The target is gliding motility lipoprotein GldH, from a Bacteroidales bacterium.

Target sequence: MFLKNHKWFFAVLASLLFLHTGCSAPSSAQRELVVPAVWEKGHKLTLQLSLPQLNTRYCVFLDLRVSKEYPYDYLSVVLTYAPEALSSARGQPSTDTLWLPLLPQQALRSGQFLDYRLPVNTDGIWASDSVFYWQMEHNMPQASLRGLLKAGILMKMQENGEK

Starting minibinder: DDEEGRRDDEEFRELRRQLQRLYRKLKSAGDGNTRRLKSVEAILQSLKEGASDPDNQEARRSAIKAARQFLRYYEAQ

The two are predicted to dock like this:
Amino acid sequence: MFLKNHKWFFAVLASLLFLHTGCSAPSSAQRELVVPAVWEKGHKLTLQLSLPQLNTRYCVFLDLRVSKEYPYDYLSVVLTYAPEALSSARGQPSTDTLWLPLLPQQALRSGQFLDYRLPVNTDGIWASDSVFYWQMEHNMPQASLRGLLKAGILMKMQENGEK
Amino acid sequence: DDEEGRRDDEEFRELRRQLQRLYRKLKSAGDGNTRRLKSVEAILQSLKEGASDPDNQEARRSAIKAARQFLRYYEAQ
Repeated sequence: MFLKNHKWFFAVLASLLFLHTGCSAPSSAQRELVVPAVWEKGHKLTLQLSLPQLNTRYCVFLDLRVSKEYPYDYLSVVLTYAPEALSSARGQPSTDTLWLPLLPQQALRSGQFLDYRLPVNTDGIWASDSVFYWQMEHNMPQASLRGLLKAGILMKMQENGEK
Repeated sequence: DDEEGRRDDEEFRELRRQLQRLYRKLKSAGDGNTRRLKSVEAILQSLKEGASDPDNQEARRSAIKAARQFLRYYEAQ
């Protein structure tokens, strides 16, 4: 008696394997760095991101880890960015000055630190190049800024970015 | 030139008055405002330092611009 159930078993197994081969593609790029313990005005922090897909829009977020000893209720930064391909079109880097509230209800708790993910650009940046360069410098009134531990950029594909 | 310096002086005094009012309001409200008070203090100090060098008009204008932007930020909160 040959077992007809083996045909069903192989069909089910093949279907499960087929589902696993449909793994999702990456939808974001992220980089972060350690902020100097004393961050001097004019000191530019530089990040390079490699984007997973082209010809689509990316929302941009600033990721921060902030010490509980940080004395202010906001952070102001100047962000400068340029995609690599715009150099051939004589493109200018984009510069934005941001004023970011560091409110307790917006923080992710981690015990000794406050972690933030702050929207920088929710309209989206069109990605025509796979590499983006980011520079950040603080725009606080003090020359020396203490209390920031990590800073980073997240570029995330717009879910409904065709709008 | 004299008109621009006159306008800067008037704006400096107005910004300083607005920030000083904000500081007093926050201080009289009392608890829970330590970080906001420190933020306002830092801008007031920056404005004072920008005005203390009469030979550096660029630093003065930069401090006025920063104070104006700071007030717009806090008024929008």

Every structure and binding outcome here is a computer prediction, and none has been measured.

## Arg35 and Gln69

Does R35Y + Q69E impair binding to GldH? Yes, predicted binding falls sharply. Arg35, on the binder's second helix, hydrogen-bonds to the backbone of target Lys68 and Tyr70 and lies along the loop from Pro71 to Asp73. Gln69, on the third helix, rests on target Trp99. The candidate has no reliable pose, and either substitution could be responsible.

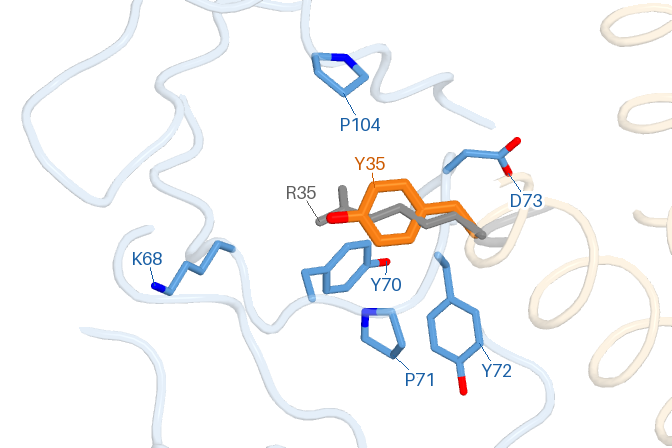
R35Y beside target Lys68 and Tyr70 to Asp73, with the old side chain gray, the new one orange and target residues blue. These views use one predicted model apiece and draw its polar contacts as dashes; the discussion ignores those that don't recur across predictions.

## Glu58

How would E58Q change the interaction? It is predicted to weaken it greatly. The substitution removes a negative charge from the binder's third helix, but neither side chain holds a steady contact with GldH, so the contacts don't explain the loss.

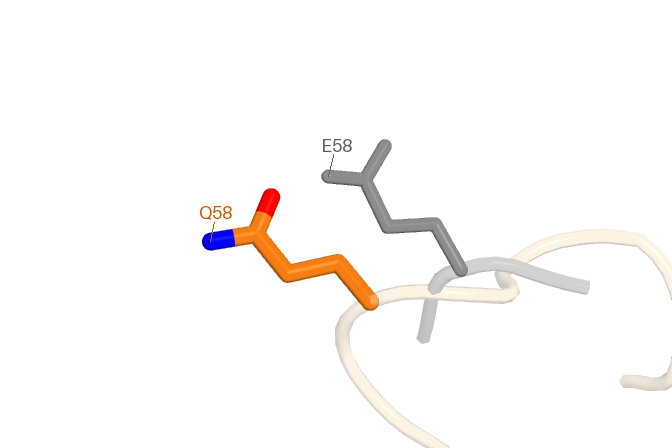
E58Q, with no target residue near enough to draw.

## Ala42

What's the likely effect of A42W? A large loss in predicted binding. Ala42, on the binder's second helix, sets its methyl group against target Pro141. With tryptophan, no convincing complex forms, probably because the bulky ring cannot fit where the helix runs so close to the target.

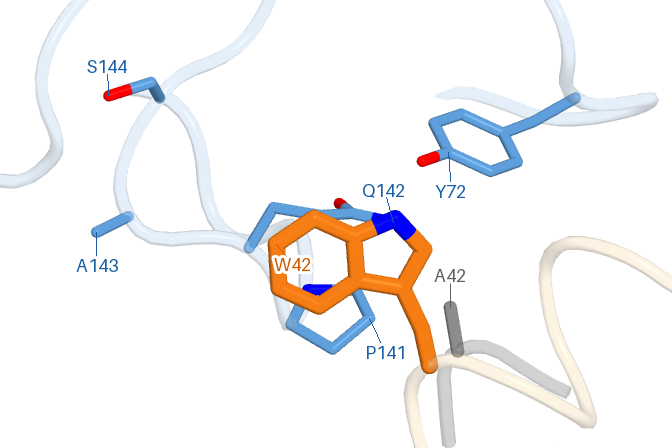
A42W laid onto the earlier pose, near target Tyr72 and Pro141 to Ser144.

## Arg36 and Gln77

Does R36E + Q77R hurt binding? Yes, the prediction is far worse. Binder Arg36 forms a salt bridge with target Asp73, while the terminal Gln77 only grazes target Pro101. The candidate finds no dependable pose. Glutamate facing aspartate would turn attraction into repulsion, a plausible cause, though neither substitution is tested alone.

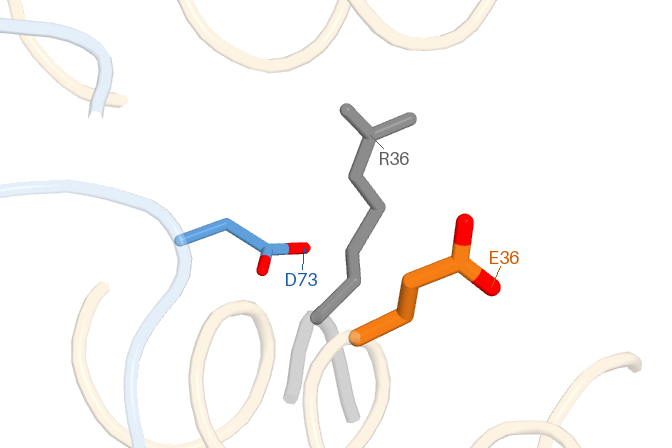
R36E next to target Asp73.

## Arg35, Arg36 and Ala42

How would R35K + R36N + A42L change the interaction? It would weaken it severely in the model, leaving no trustworthy pose. Lysine keeps the charge at binder position 35, but asparagine cannot form the salt bridge to target Asp73, and leucine adds bulk beside target Pro141. Their effects cannot be separated.

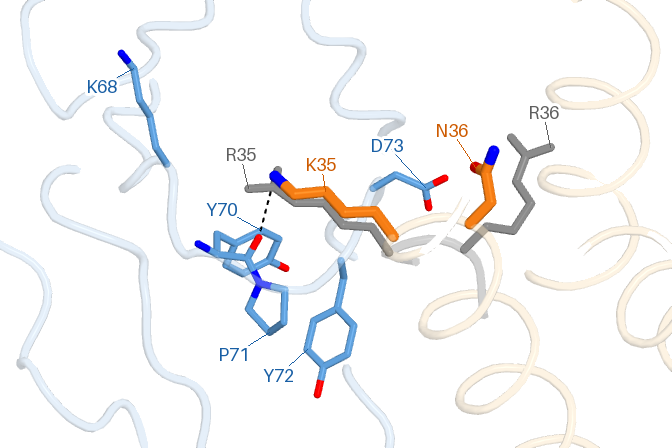
R35K + R36N beside target Lys68 and Tyr70 to Asp73.

## Lys38 and Tyr73

What should we expect from K38F + Y73F? A steep drop in predicted binding. Binder Lys38 lies against target Tyr72, and binder Tyr73 covers target Tyr74, Trp99 and Pro101. One substitution trades a flexible, charged chain for a rigid ring, and the other removes a hydroxyl. With no settled pose, it is unclear which matters.

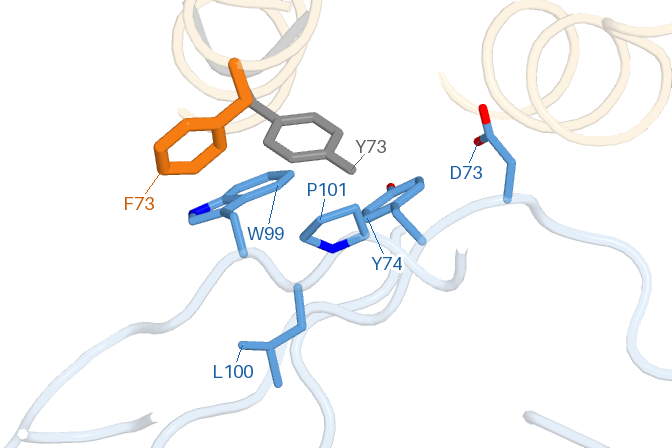
Y73F laid onto the earlier pose, near target Tyr74, Trp99 and Pro101.

## Arg35, Tyr74 and Gln77

Does R35Q + Y74S + Q77M impair binding? Yes, predicted binding is much poorer, and the binder's placement becomes uncertain. Its Tyr74 and Gln77 have little contact with GldH in the starting pose. Suspicion therefore falls on position 35, where a shorter, neutral glutamine may hold the target's loop less well, but that remains an inference.

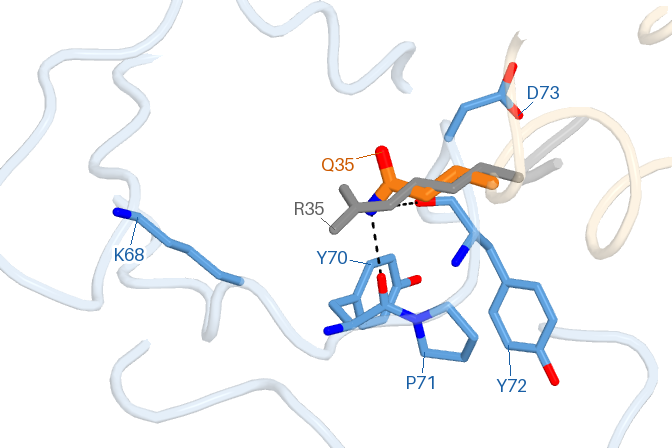
R35Q beside target Lys68 and Tyr70 to Asp73.

## Arg35, Ile43 and Tyr73

How would R35K + I43Y + Y73L affect the interaction? It is computed to weaken it greatly, with no reliable pose. Alongside the conservative lysine swap, a large ring replaces the binder isoleucine touching target Pro141, and leucine replaces the ring covering target Tyr74, Trp99 and Pro101. Either reshaping might spoil the fit.

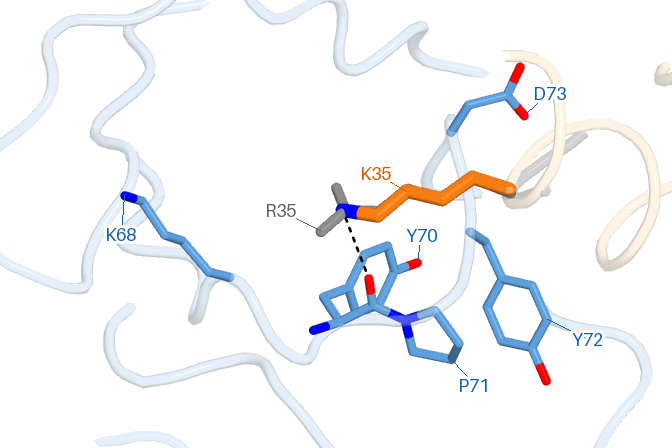
R35K near target Lys68 and Tyr70 to Asp73.

## Phe70

What's the likely effect of F70M? A large predicted loss. Phe70, on the binder's third helix, sits against Tyr74 and Trp99 on the target's strands, while methionine reaches only Trp99. Binder Ile43 also loses target Pro141, and binder Tyr73 loses target Tyr74. In this pose, the ring seems to support its neighbors' packing.

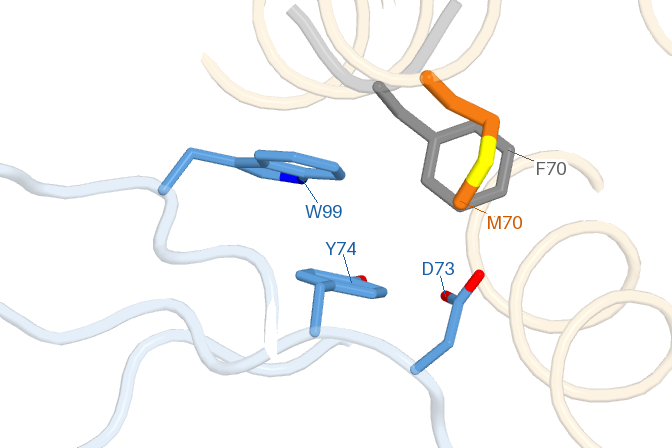
F70M near target Asp73, Tyr74 and Trp99, with the old binder laid onto the new pose.

## Ser39 and Ser46

Does S39W + S46R impair binding? Yes, heavily, according to the prediction. Binder Ser39 hydrogen-bonds to both the backbone and side chain of target Asp73 and touches target Tyr74, while binder Ser46 just brushes Pro141. Both replacements are much larger, and no credible pose emerges. Crowding is a possible reason.

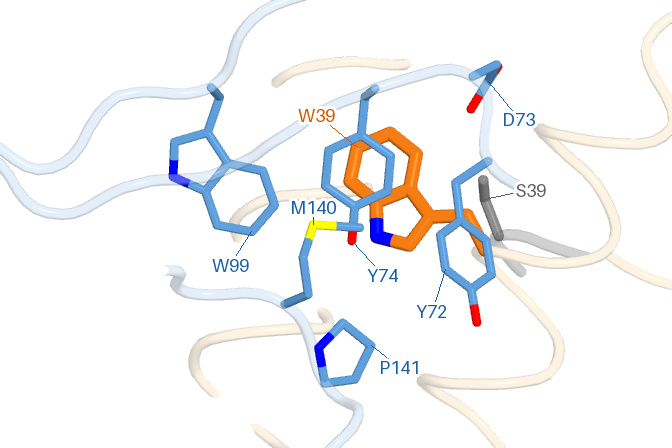
S39W laid onto the earlier pose, near target Tyr72 to Tyr74, Trp99 and Pro141.

## Ser39

How would S39I alone change the interaction? It would greatly weaken predicted binding, leaving no dependable pose. Isoleucine is branched and has no hydroxyl to offer target Asp73. Like the tryptophan result, this suggests that binder position 39 needs a small hydrogen-bonding side chain.

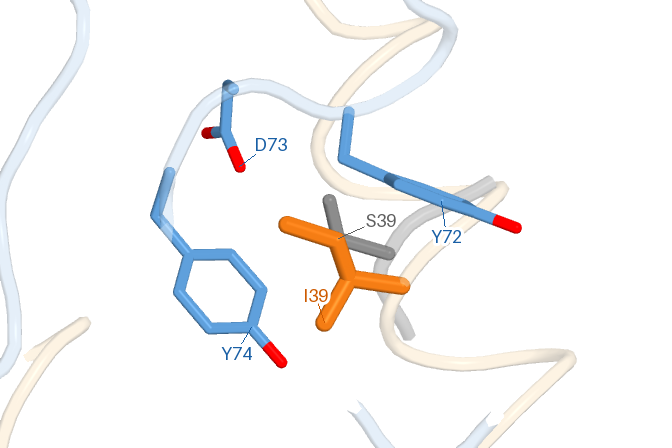
S39I laid onto the earlier pose, beside target Tyr72, Asp73 and Tyr74.

## Arg35, Ala42 and Ile43

What's the likely effect of R35Y + A42G + I43V? Another large predicted loss, without a settled pose. Tyrosine removes the binder's charge beside the target's Lys68 loop, while glycine and valine trim both side chains that meet Pro141. Any of the three could contribute. The starting sequence is still the best design so far.

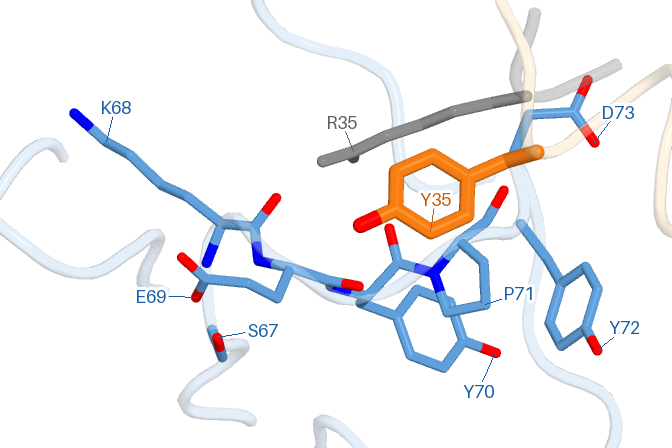
R35Y laid onto the earlier pose, along target Ser67 to Asp73.

## Gln45

Does Q45E impair binding? No, it improves predicted binding. This adds a negative charge to the binder's second helix, but neither glutamine nor glutamate touches GldH steadily here, so the contacts offer no explanation. Q45E is carried forward in the best design so far.

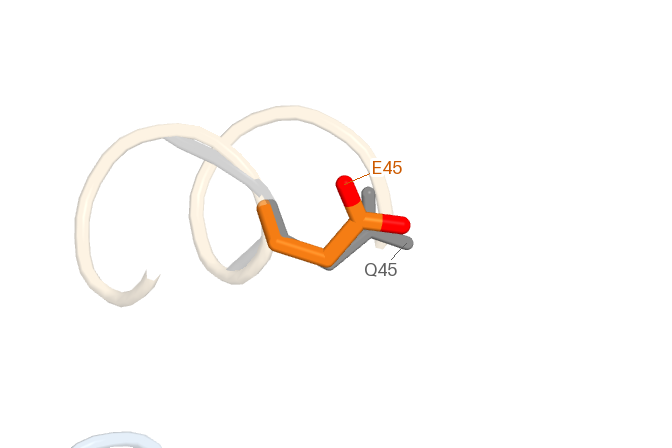
Q45E, with no target residue close enough to show.

## Arg35, Glu49 and Ala66

How would R35K + E49Q + A66G change the interaction? It is predicted to strengthen it. Binder Lys35 keeps the backbone hydrogen bonds to target Lys68 and Tyr70, though it no longer touches Asp73. Position 49 had no steady contact, but glutamine rests on target Pro141 and hydrogen-bonds to its backbone, which suits an amide that can donate to a carbonyl. Gly66, like the alanine, only skims target Trp99.

The pose also shifts. Binder Ala42 and Ile43 now meet target Tyr74, and Glu45 reaches Pro141. In exchange, binder Ile43, Gln69 and Tyr73 stop packing against target Pro141, Trp99 and Tyr74, respectively. No one substitution can take the credit, and all three are kept. Evidently lysine can work at position 35, despite appearing in earlier losses.

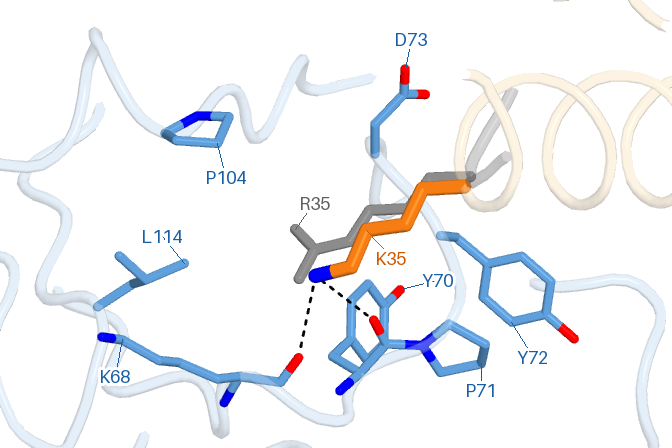
R35K beside target Lys68 and Tyr70 to Asp73.

## Tyr73 and Tyr74

What's the likely effect of Y73F + Y74H? No real change in predicted binding. In the shifted pose, binder Tyr73 touches target Leu103, and binder Tyr74 hydrogen-bonds to target Asp73. Phenylalanine moves onto target Trp99, Leu100 and Pro101, while histidine loses the bond to Asp73. Binder Lys65 and Gln69 gain packing on Trp99, but Ser62 and Gln69 lose hydrogen bonds to it, and Arg36 stops packing on Asp73. Gains and losses appear to cancel, and both tyrosines stay.

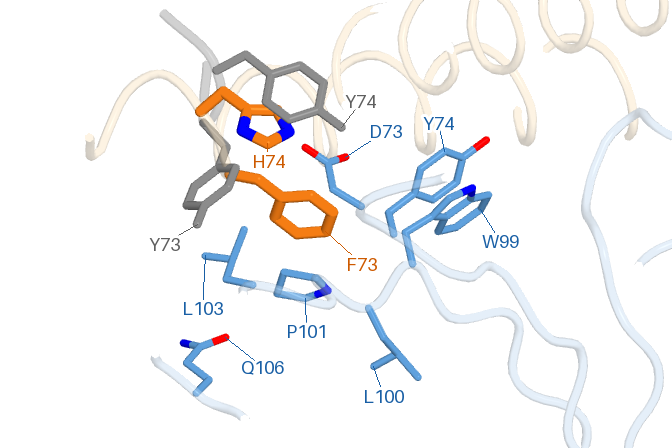
Y73F + Y74H near target Asp73, Tyr74, Trp99 to Pro101 and Leu103.

## Arg36 and Gly66

Does R36H + G66T impair binding? Yes, predicted binding drops steeply. Binder His36 hydrogen-bonds to target Asp73 but gives up the salt bridge, and Thr66 presses on target Trp99. The third helix gains hydrogen bonds to target Asn139 and Thr97, yet binder Lys35 loses its bond to Lys68 and binder Phe70 leaves target Tyr74. The new contacts apparently cannot replace the old ones, and neither substitution is kept.

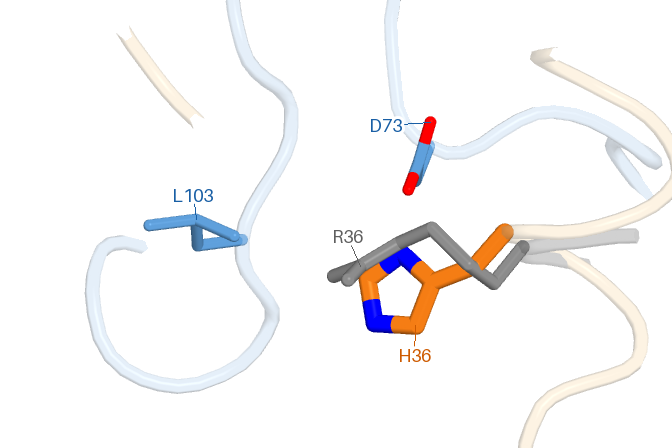
R36H near target Asp73 and Leu103.

## Ser62 and Phe70

How would S62N + F70M change the interaction? It would strengthen it, the model predicts. Binder Asn62 loses serine's hydrogen bond to target Trp99 and only brushes that residue and Thr97. Met70 keeps all of phenylalanine's partners: target Tyr74, Trp99 and Pro101. On the starting design, methionine missed Tyr74, so the shifted pose may suit it better. The contacts don't explain the gain itself, and the pair is kept together.

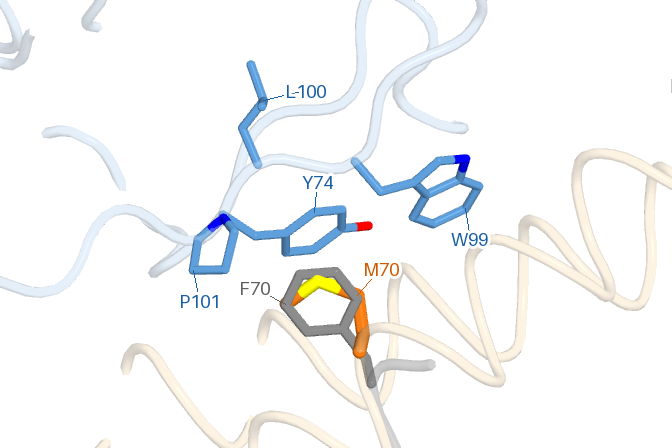
F70M against target Tyr74 and Trp99 to Pro101.

## What GldH wants from a binder

The best design overall carries R35K + Q45E + E49Q + S62N + A66G + F70M. Its predicted binding is far better than the start's, and its interface is modelled with confidence.

Final sequence: DDEEGRRDDEEFRELRRQLQRLYRKLKSAGDGNTKRLKSVEAILESLKQGASDPDNQEARRNAIKGARQMLRYYEAQ

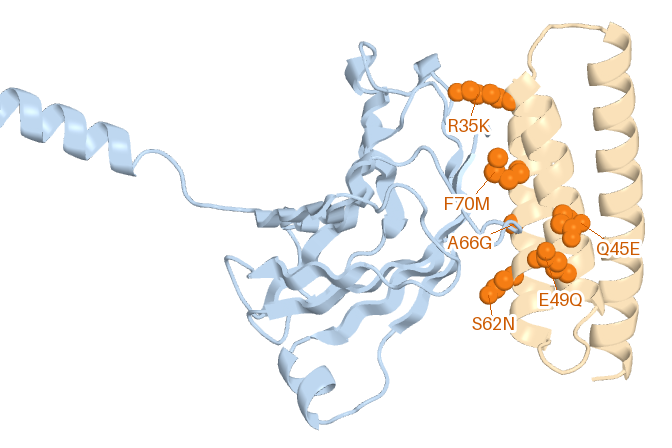
The final complex, with the target pale blue, the binder pale orange and side chains that differ from the start as orange spheres.

Along the target loop from Lys68 to Asp73, the predictions favor a long, positive side chain at binder position 35 to reach the backbone, arginine at 36 for the salt bridge, and serine at 39 to hydrogen-bond with Asp73. Binder Lys38 covers target Tyr72. A small alanine at 42 fits among target Tyr72, Tyr74 and Pro141, with binder Ile43 on the same Tyr74 and Glu45 and Gln49 around Pro141.

Over the target's strands, they favor a hydrophobic side chain at binder position 70 that reaches both Tyr74 and Trp99, with methionine serving only in the shifted pose. Binder Gln69 bonds to Trp99's backbone, and binder Tyr73 and Tyr74 extend the interface to target Pro101, Leu103, Gln106 and Asp73, though that pair tolerates other rings.

The predictions argue most directly against a large ring at 42, a bulky nonpolar residue at 39, and swapping Glu58 for glutamine, even though it makes no steady contact. Losing the positive charge at 35 or 36 also looks best avoided, although those substitutions were only ever tested alongside others.